Researcher: The target is a cytochrome c domain-containing protein from a Deltaproteobacteria bacterium. Its site is a lysine-rich surface of helices and loops.

The target sequence: MRQIFHWPVMGGIGLLIISTTVEMSIAAPVGLALYKKACKKCHGKLGEGKKSKADPSKFKYPPINQLSEENLGKAINKYREMWQRQTFNKTEKKMAKPSGKLSDEDIKALVAFITSKLKKNE

The starting minibinder, 90 residues long: QNYEDLSPEQQEAFDEILPKLYDFLDEVRKVDDEDEQERMIREFAREMMPLLGGNVQAGYEFYDFVEDAVLLDFDPDNVESFLVDFLEEN

The two are predicted to dock like this:
Amino acid sequence: MRQIFHWPVMGGIGLLIISTTVEMSIAAPVGLALYKKACKKCHGKLGEGKKSKADPSKFKYPPINQLSEENLGKAINKYREMWQRQTFNKTEKKMAKPSGKLSDEDIKALVAFITSKLKKNE
Amino acid sequence: QNYEDLSPEQQEAFDEILPKLYDFLDEVRKVDDEDEQERMIREFAREMMPLLGGNVQAGYEFYDFVEDAVLLDFDPDNVESFLVDFLEEN
């Protein structure tokens, strides 16, 4: 007599409520952990960047919380490729090294975290 | 840029700073607390400032350099190469 899933109206509402609450548990924990490990010390807790001590009008490490999902993914992948091919100058090495060990799935998790949780336009 | 391209004064600074920088990097990398690392870098930059001509701006520029070495985990060859570049530029 357990017919919860046979009640389209009630089961649909209950399933929608359950599905809605499950959406609150996105892959953010994986992206957050990667961000803390590889990005946060340079780009800041909120992706806001870090100013130069010598010239506070300039970013030493640029903000990344305004980039689109596509541009952020392309940028990280570009630096990863530079590391893997060893085709970077000293400046580029600063991003190539932390990017170089990231898997495709790591990049996806980072991009999703940054654009969904850190994007400043909210 | 090579060590040999530095002025005699810059070479003297390099020779004194480099071993202290290696020792500092070994110490700071054992610390997990970001605020403590920032204090350590600031204190080290202040300590090295006399070797950089003693001005505050050189101290701030050195702070930025050392922060890179810490956060990006420079290996010894990178530390040497970047210190040469720093002294040539400042």

How do they meet?

Modeller: Binder helix 3 lies against target loop residues including Lys53 and Lys60, while helix 4 faces target Lys90 and Lys93. Every structure here is computed, and every verdict on binding is a prediction from a modelled interface, not a measurement.

Researcher: The first round swaps binder tyrosine 60 to glutamate and aspartate 85 to glutamate. Tyr60 rests against target Lys53 and Ala54; Asp85 forms a salt bridge with Lys90. What happens?

Modeller: The predicted effect is strongly negative. Both glutamates keep those contacts, but binder Arg42 now sits near target Lys53. Repulsion between those positive charges, or losing the aromatic ring, may contribute.

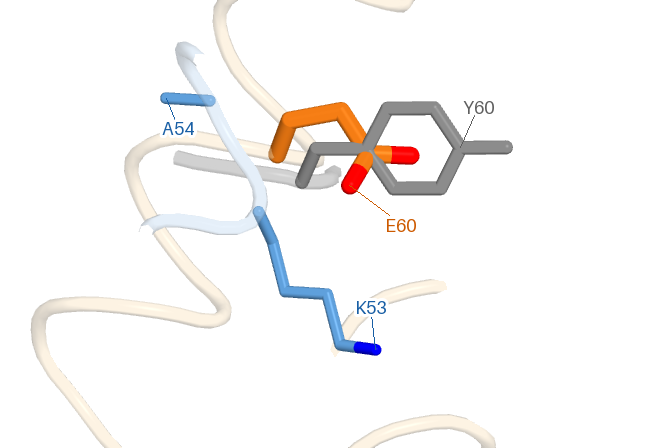
Tyrosine 60 to glutamate beside Lys53 and Ala54, with the old side chain gray, the new one orange and target residues blue. In every panel, a dashed line is a polar contact in that particular model; only those that persist from model to model count as bonds in the text.

Researcher: What about tyrosine 63 to aspartate with aspartate 64 to leucine? Both touch target Lys53, and Asp64 hydrogen-bonds to Ser52, Lys60 and the backbone of Lys53 and Ala54.

Modeller: This is a far poorer predicted binder, with no reliable placement on the target. Leucine's side chain cannot accept hydrogen bonds, which probably loosens the hold on that loop.

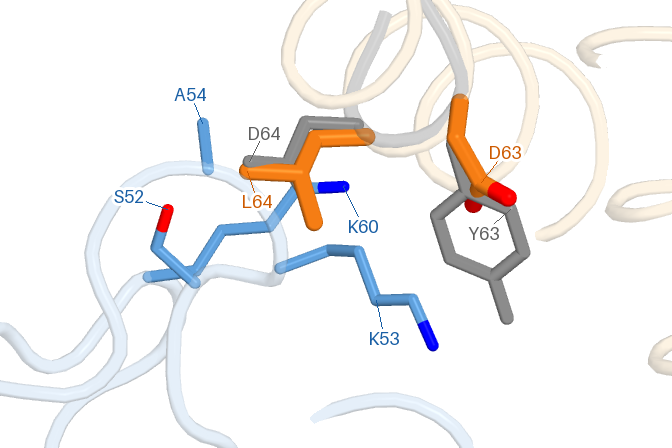
Aspartate 64 to leucine and tyrosine 63 to aspartate, overlaid on the earlier pose near target Ser52 and Lys53.

Researcher: And arginine 42 to aspartate, glutamate 61 to threonine and phenylalanine 82 to asparagine? Arg42 has no steady partner, Glu61 touches target Ala54, and Phe82 lies against Lys90.

Modeller: Together they are predicted to be beneficial, and all carry forward into the best design so far. Asp42 forms a salt bridge with target Lys53, Thr61 grazes Ala54, and Asn82 hydrogen-bonds to Lys90. The charge reversal is a plausible cause, though no swap is isolated.

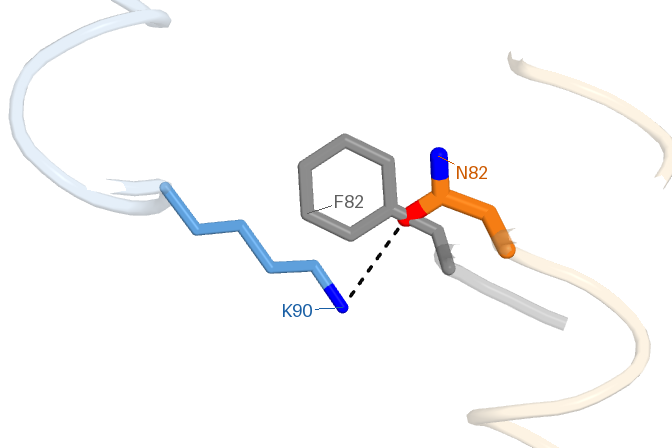
Phenylalanine 82 to asparagine beside target Lys90.

Researcher: On that design, how do glutamate 34 to tyrosine and leucine 71 to tryptophan fare? Both touch target Lys41, and Leu71 also meets Cys42 and Tyr61.

Modeller: They are predicted to be strongly deleterious. The binder's position becomes uncertain; tryptophan may be too bulky for the space leucine fills.

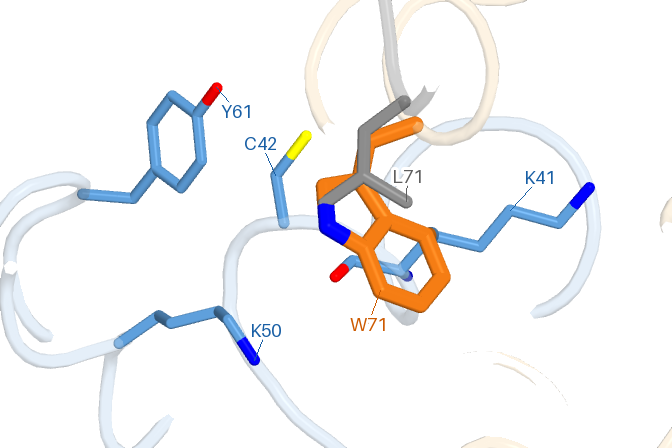
Leucine 71 to tryptophan near target Lys41, Cys42 and Tyr61.

Researcher: Next come glutamate 67 to tyrosine, asparagine 78 to tryptophan and aspartate 85 to arginine. Glu67 pairs with target Lys50 and Lys60, Asn78 brushes Lys93, and Asp85 pairs with Lys90.

Modeller: The predicted effect is sharply negative, and no dependable complex emerges. Removing acids while adding a positive charge probably suits these lysines badly.

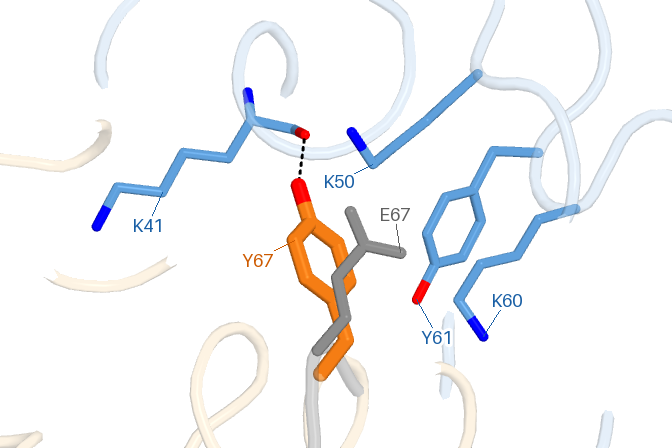
Glutamate 67 to tyrosine near target Lys50 and Lys60.

Researcher: What of phenylalanine 14 to tyrosine with asparagine 78 to aspartate? Phe14 has no lasting contact, and Asn78 just reaches target Lys93.

Modeller: This is a better predicted binder and becomes the best design so far, with both swaps kept. Asp78 forms a salt bridge with target Lys93, the likelier explanation since Tyr14 stays unengaged. Binder Asp73 also regains a backbone hydrogen bond to target Lys97, while binder Asn82 loses its bond to Lys90.

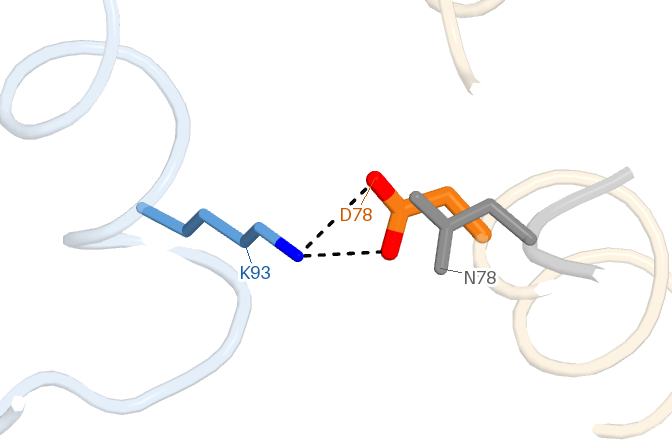
Asparagine 78 to aspartate beside target Lys93.

Researcher: Then glutamate 67 to methionine and aspartate 85 to asparagine? Glu67 bridges target Lys50 and Lys60, and Asp85 pairs with Lys90.

Modeller: The predicted effect is negative. Met67 only leans on target Lys60, and Asn85 scarcely reaches Lys90. The lost salt bridges probably account for it.

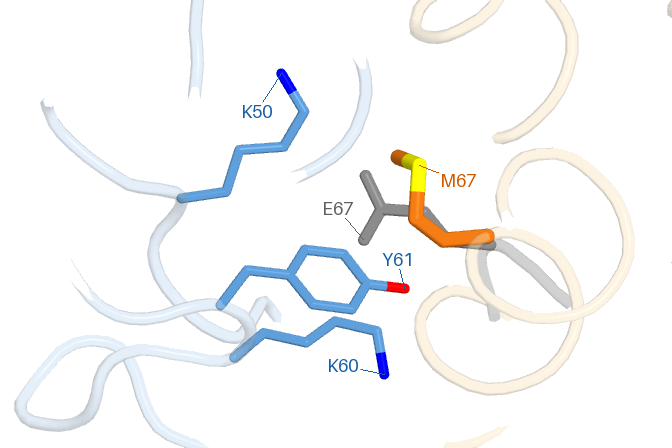
Glutamate 67 to methionine near target Lys50, Lys60 and Tyr61.

Researcher: How about tyrosine 63 to tryptophan and leucine 72 to tyrosine? The originals sit against target Lys53 and Lys94, respectively.

Modeller: That gives a much poorer predicted binder. Trp63 still meets target Lys53, and Tyr72 touches Lys93, Lys94 and Lys97, hydrogen-bonding to the Lys93 backbone. Binder Asp73 loses its bond to Lys97, but the contacts hardly explain so large a drop.

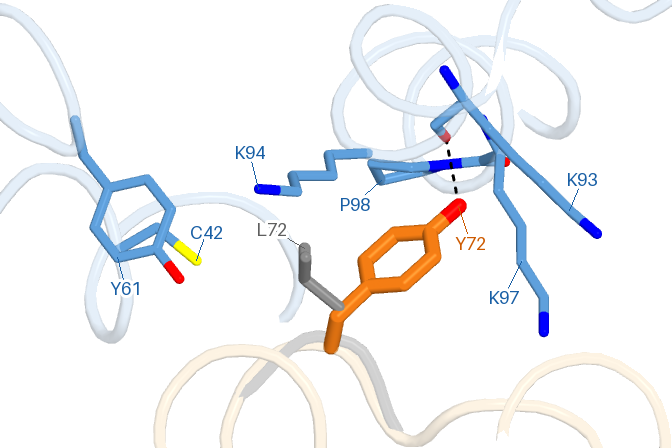
Leucine 72 to tyrosine near target Lys93, Lys94 and Lys97.

Researcher: This round combines aspartate 68 to alanine and leucine 72 to isoleucine. Asp68 bridges target Lys60 and Lys94 and hydrogen-bonds to Tyr61; Leu72 touches Lys94.

Modeller: It is predicted to be strongly deleterious. Ile72 keeps its contact, but Ala68 merely grazes target Tyr61, and binder Leu71 loses its packing there. Removing a carboxylate that links separate parts of the site is probably the main cost.

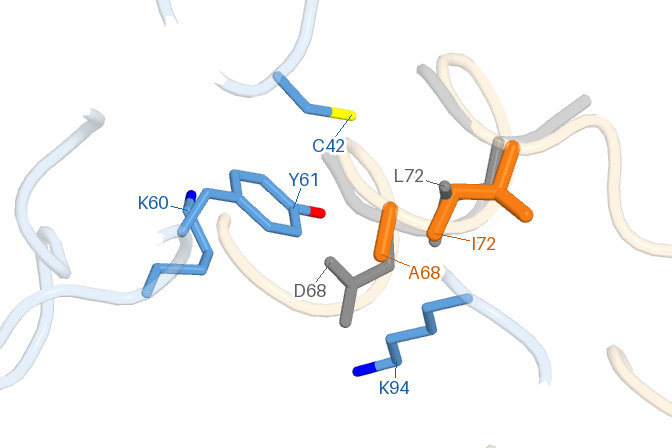
Leucine 72 to isoleucine and aspartate 68 to alanine near target Lys60, Tyr61 and Lys94.

Researcher: And glutamate 67 to lysine with leucine 72 to valine? Glu67 pairs with target Lys50 and Lys60, while Leu72 meets Lys94.

Modeller: The predicted effect is very negative, leaving the binding arrangement unresolved. The new lysine would likely repel the lysines that glutamate attracts.

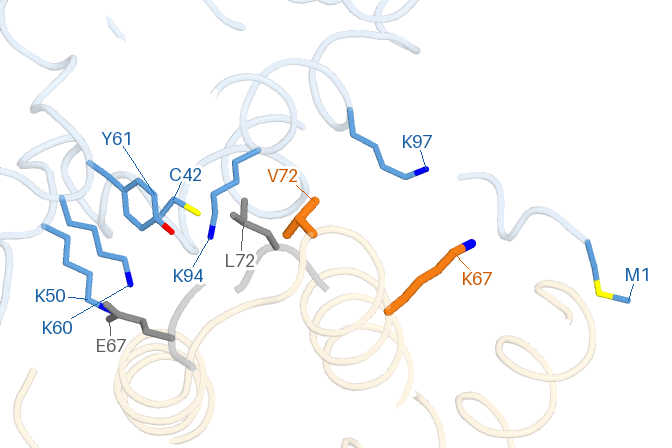
Leucine 72 to valine and glutamate 67 to lysine near target Lys50, Lys60 and Lys94.

Researcher: What follows from glutamate 9 to alanine and aspartate 77 to glutamate? Neither original contacts the target steadily.

Modeller: They are predicted to be neutral and are not kept. The replacements stay unengaged too, which probably explains it, although binder Glu34 picks up contact with target Lys41.

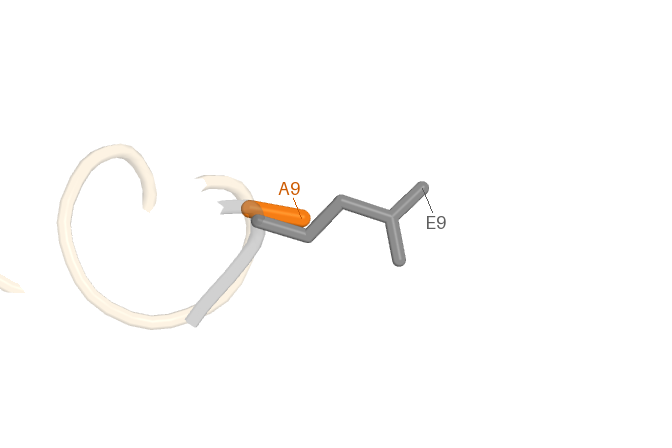
Glutamate 9 to alanine, with no target residue close enough to draw.

Researcher: Consider aspartate 64 to glutamine, leucine 72 to aspartate and aspartate 85 to tyrosine. Asp64 holds the target loop around Ser52, Leu72 touches Lys94, and Asp85 pairs with Lys90.

Modeller: The result is a far poorer predicted binder whose contacts cannot be assigned reliably. Disturbing hydrogen bonds, packing and a salt bridge together may be too much.

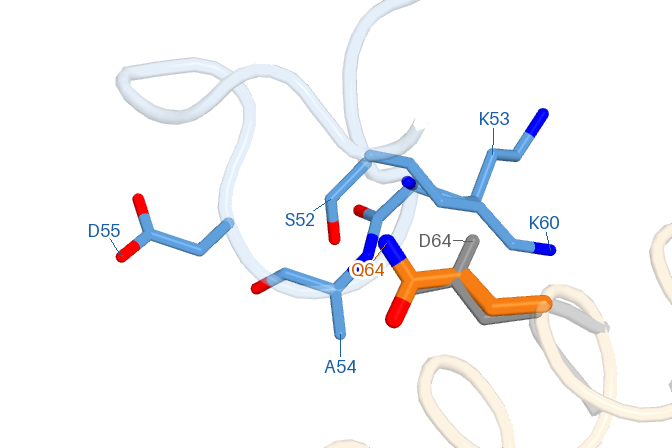
Aspartate 64 to glutamine, overlaid on the earlier pose near target Ser52, Lys53 and Ala54.

Researcher: What about binder lysine 20 to glutamine and glutamate 88 to serine? Both originals lack a regular partner on the target.

Modeller: The predicted effect is neutral, presumably because neither replacement finds one either. The best design so far stands.

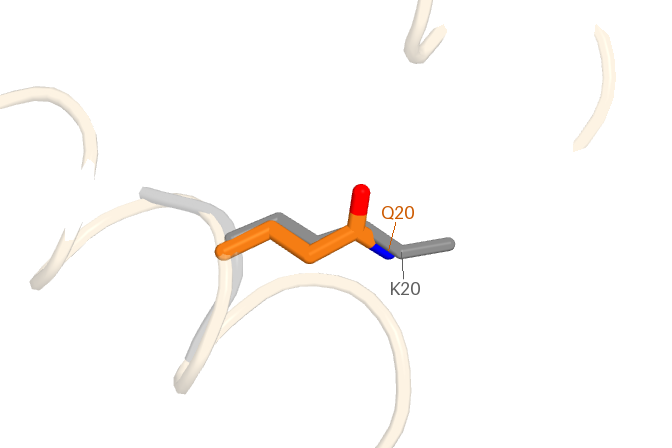
Lysine 20 to glutamine, with no target residue within drawing range.

Researcher: And aspartate 64 to glutamate with aspartate 78 to glutamate? Asp64 bonds to the target's Ser52 loop, and Asp78 pairs with Lys93.

Modeller: The pair is predicted to be deleterious. Glu64 keeps the hydrogen bonds but loses packing against target Lys53. Glu78 bridges Lys93 and Lys97, and the backbone of binder Leu72 bonds to Lys97. Despite those gains, the longer side chain at 64 may fit the loop less well.

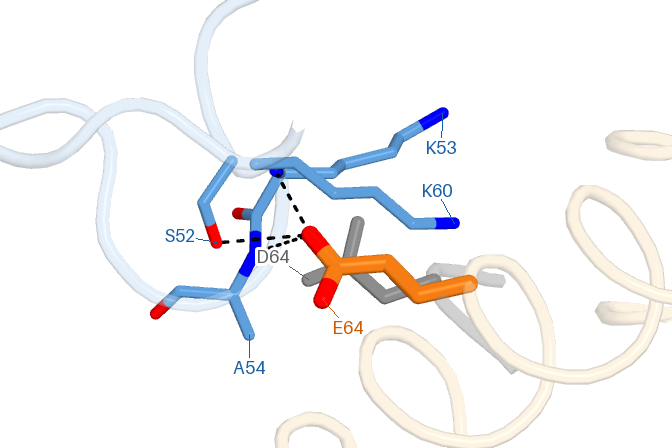
Aspartate 64 to glutamate near target Ser52, Lys53, Ala54 and Lys60.

Researcher: Now take phenylalanine 65 to methionine, leucine 72 to arginine and asparagine 82 to aspartate. Phe65 has no steady contact, Leu72 meets target Lys94, and Asn82 skims Lys90.

Modeller: This is a poorer predicted binder. Met65 stays unengaged, Arg72 touches target Lys94, and Asp82 pairs with Lys90. Binder Leu71 gains contact with target Lys50, but binder Asp68 loses its bridge to Lys60. That loss, or arginine's charge among lysines, may outweigh the gains.

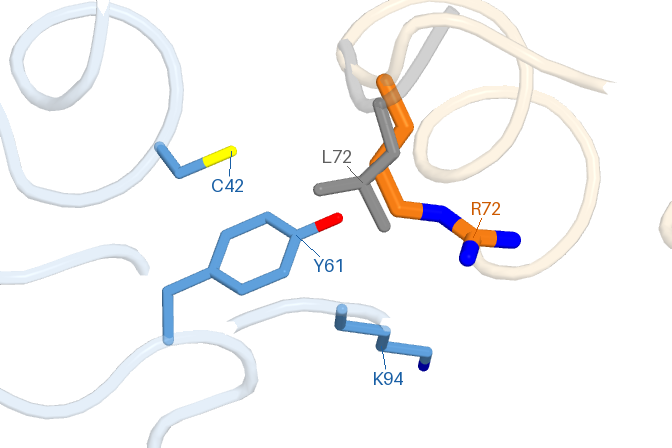
Leucine 72 to arginine near target Cys42, Tyr61 and Lys94.

Researcher: How do threonine 61 to serine and asparagine 82 to tyrosine do? The originals lightly touch target Ala54 and Lys90, respectively.

Modeller: They are predicted to be neutral and are left behind. Ser61 still grazes target Ala54. Tyr82 lies against Lys90 and Lys94 and bonds to the Lys90 backbone, while binder Asp85 adds packing against Lys90. Extra contacts here bring no evident advantage.

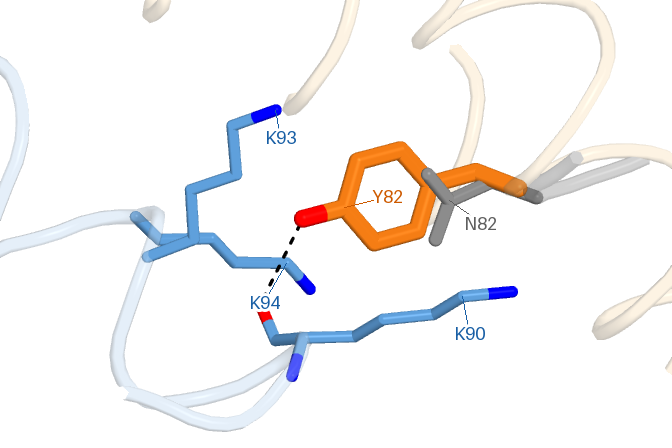
Asparagine 82 to tyrosine near target Lys90, Lys93 and Lys94.

Researcher: What of aspartate 64 to glutamate, glutamate 67 to phenylalanine and leucine 72 to tryptophan? Asp64 holds the target's Ser52 loop, Glu67 bridges Lys50 and Lys60, and Leu72 touches Lys94.

Modeller: The predicted effect is strongly negative, with no trustworthy fit. Lost salt bridges and added bulk are plausible causes.

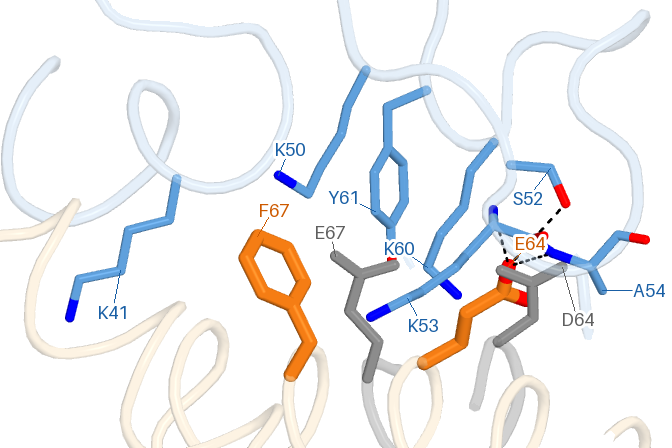
Aspartate 64 to glutamate and glutamate 67 to phenylalanine near target Lys50, Ser52 and Lys60.

Researcher: And aspartate 64 to alanine with aspartate 68 to valine? Asp64 bonds to the same target loop, and Asp68 engages Lys60, Tyr61 and Lys94.

Modeller: That is a much poorer predicted binder, and where it sits is unclear. Neither new side chain offers charge or hydrogen bonds, so both polar networks probably fail.

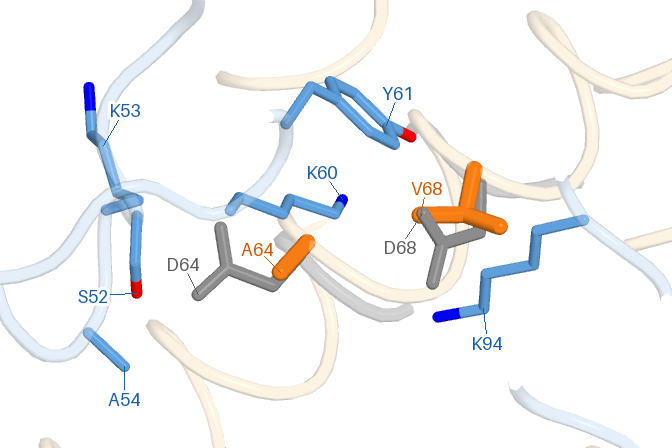
Aspartate 64 to alanine and aspartate 68 to valine, overlaid on the earlier pose near target Ser52, Lys60 and Lys94.

Researcher: What about glutamine 57 to histidine and glutamate 67 to aspartate? Gln57 hydrogen-bonds to the backbone of target Ala54; Glu67 pairs with Lys50 and Lys60.

Modeller: They are predicted to be strongly deleterious, with no settled placement. Aspartate keeps the charge but may be too short to reach both lysines, though histidine could also be responsible.

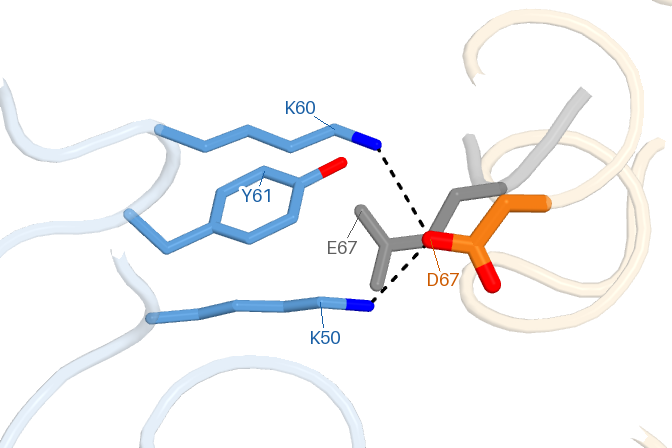
Glutamate 67 to aspartate near target Lys50, Lys60 and Tyr61.

Researcher: Which design is best overall?

Modeller: The one from round six, a better predicted binder than the start, with a confidently modelled interface. It carries phenylalanine 14 to tyrosine, arginine 42 to aspartate, glutamate 61 to threonine, asparagine 78 to aspartate and phenylalanine 82 to asparagine.

Its sequence: QNYEDLSPEQQEAYDEILPKLYDFLDEVRKVDDEDEQERMIDEFAREMMPLLGGNVQAGYTFYDFVEDAVLLDFDPDDVESNLVDFLEEN

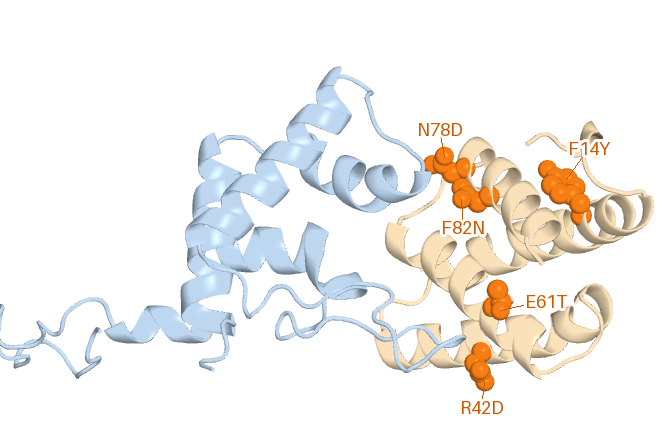
The final complex, with the target pale blue, the binder pale orange and side chains that differ from the start as orange spheres.

Researcher: So what does this target want from a binder?

Modeller: The predictions favor acids placed to meet its lysines. On binder helix 3, Asp64 holds the target's Ser52 loop, Glu67 bridges Lys50 and Lys60, and Asp68 links Lys60, Tyr61 and Lys94. Around them, binder aspartates 42, 78 and 85 pair with target Lys53, Lys93 and Lys90, respectively. Binder Tyr60, Tyr63, Leu71 and Leu72 supply packing, which suits the long hydrocarbon stems of lysines, while Gln57 and Ser81 add hydrogen bonds. Binder positions 61 and 82 appear more tolerant.

Because the swaps come in groups, individual preferences remain inferences. Still, the predictions favor preserving each interface acid's length as well as its charge, keeping leucine at 71 and 72, and avoiding new positive charges or bulkier rings along the central contact face of helix 3.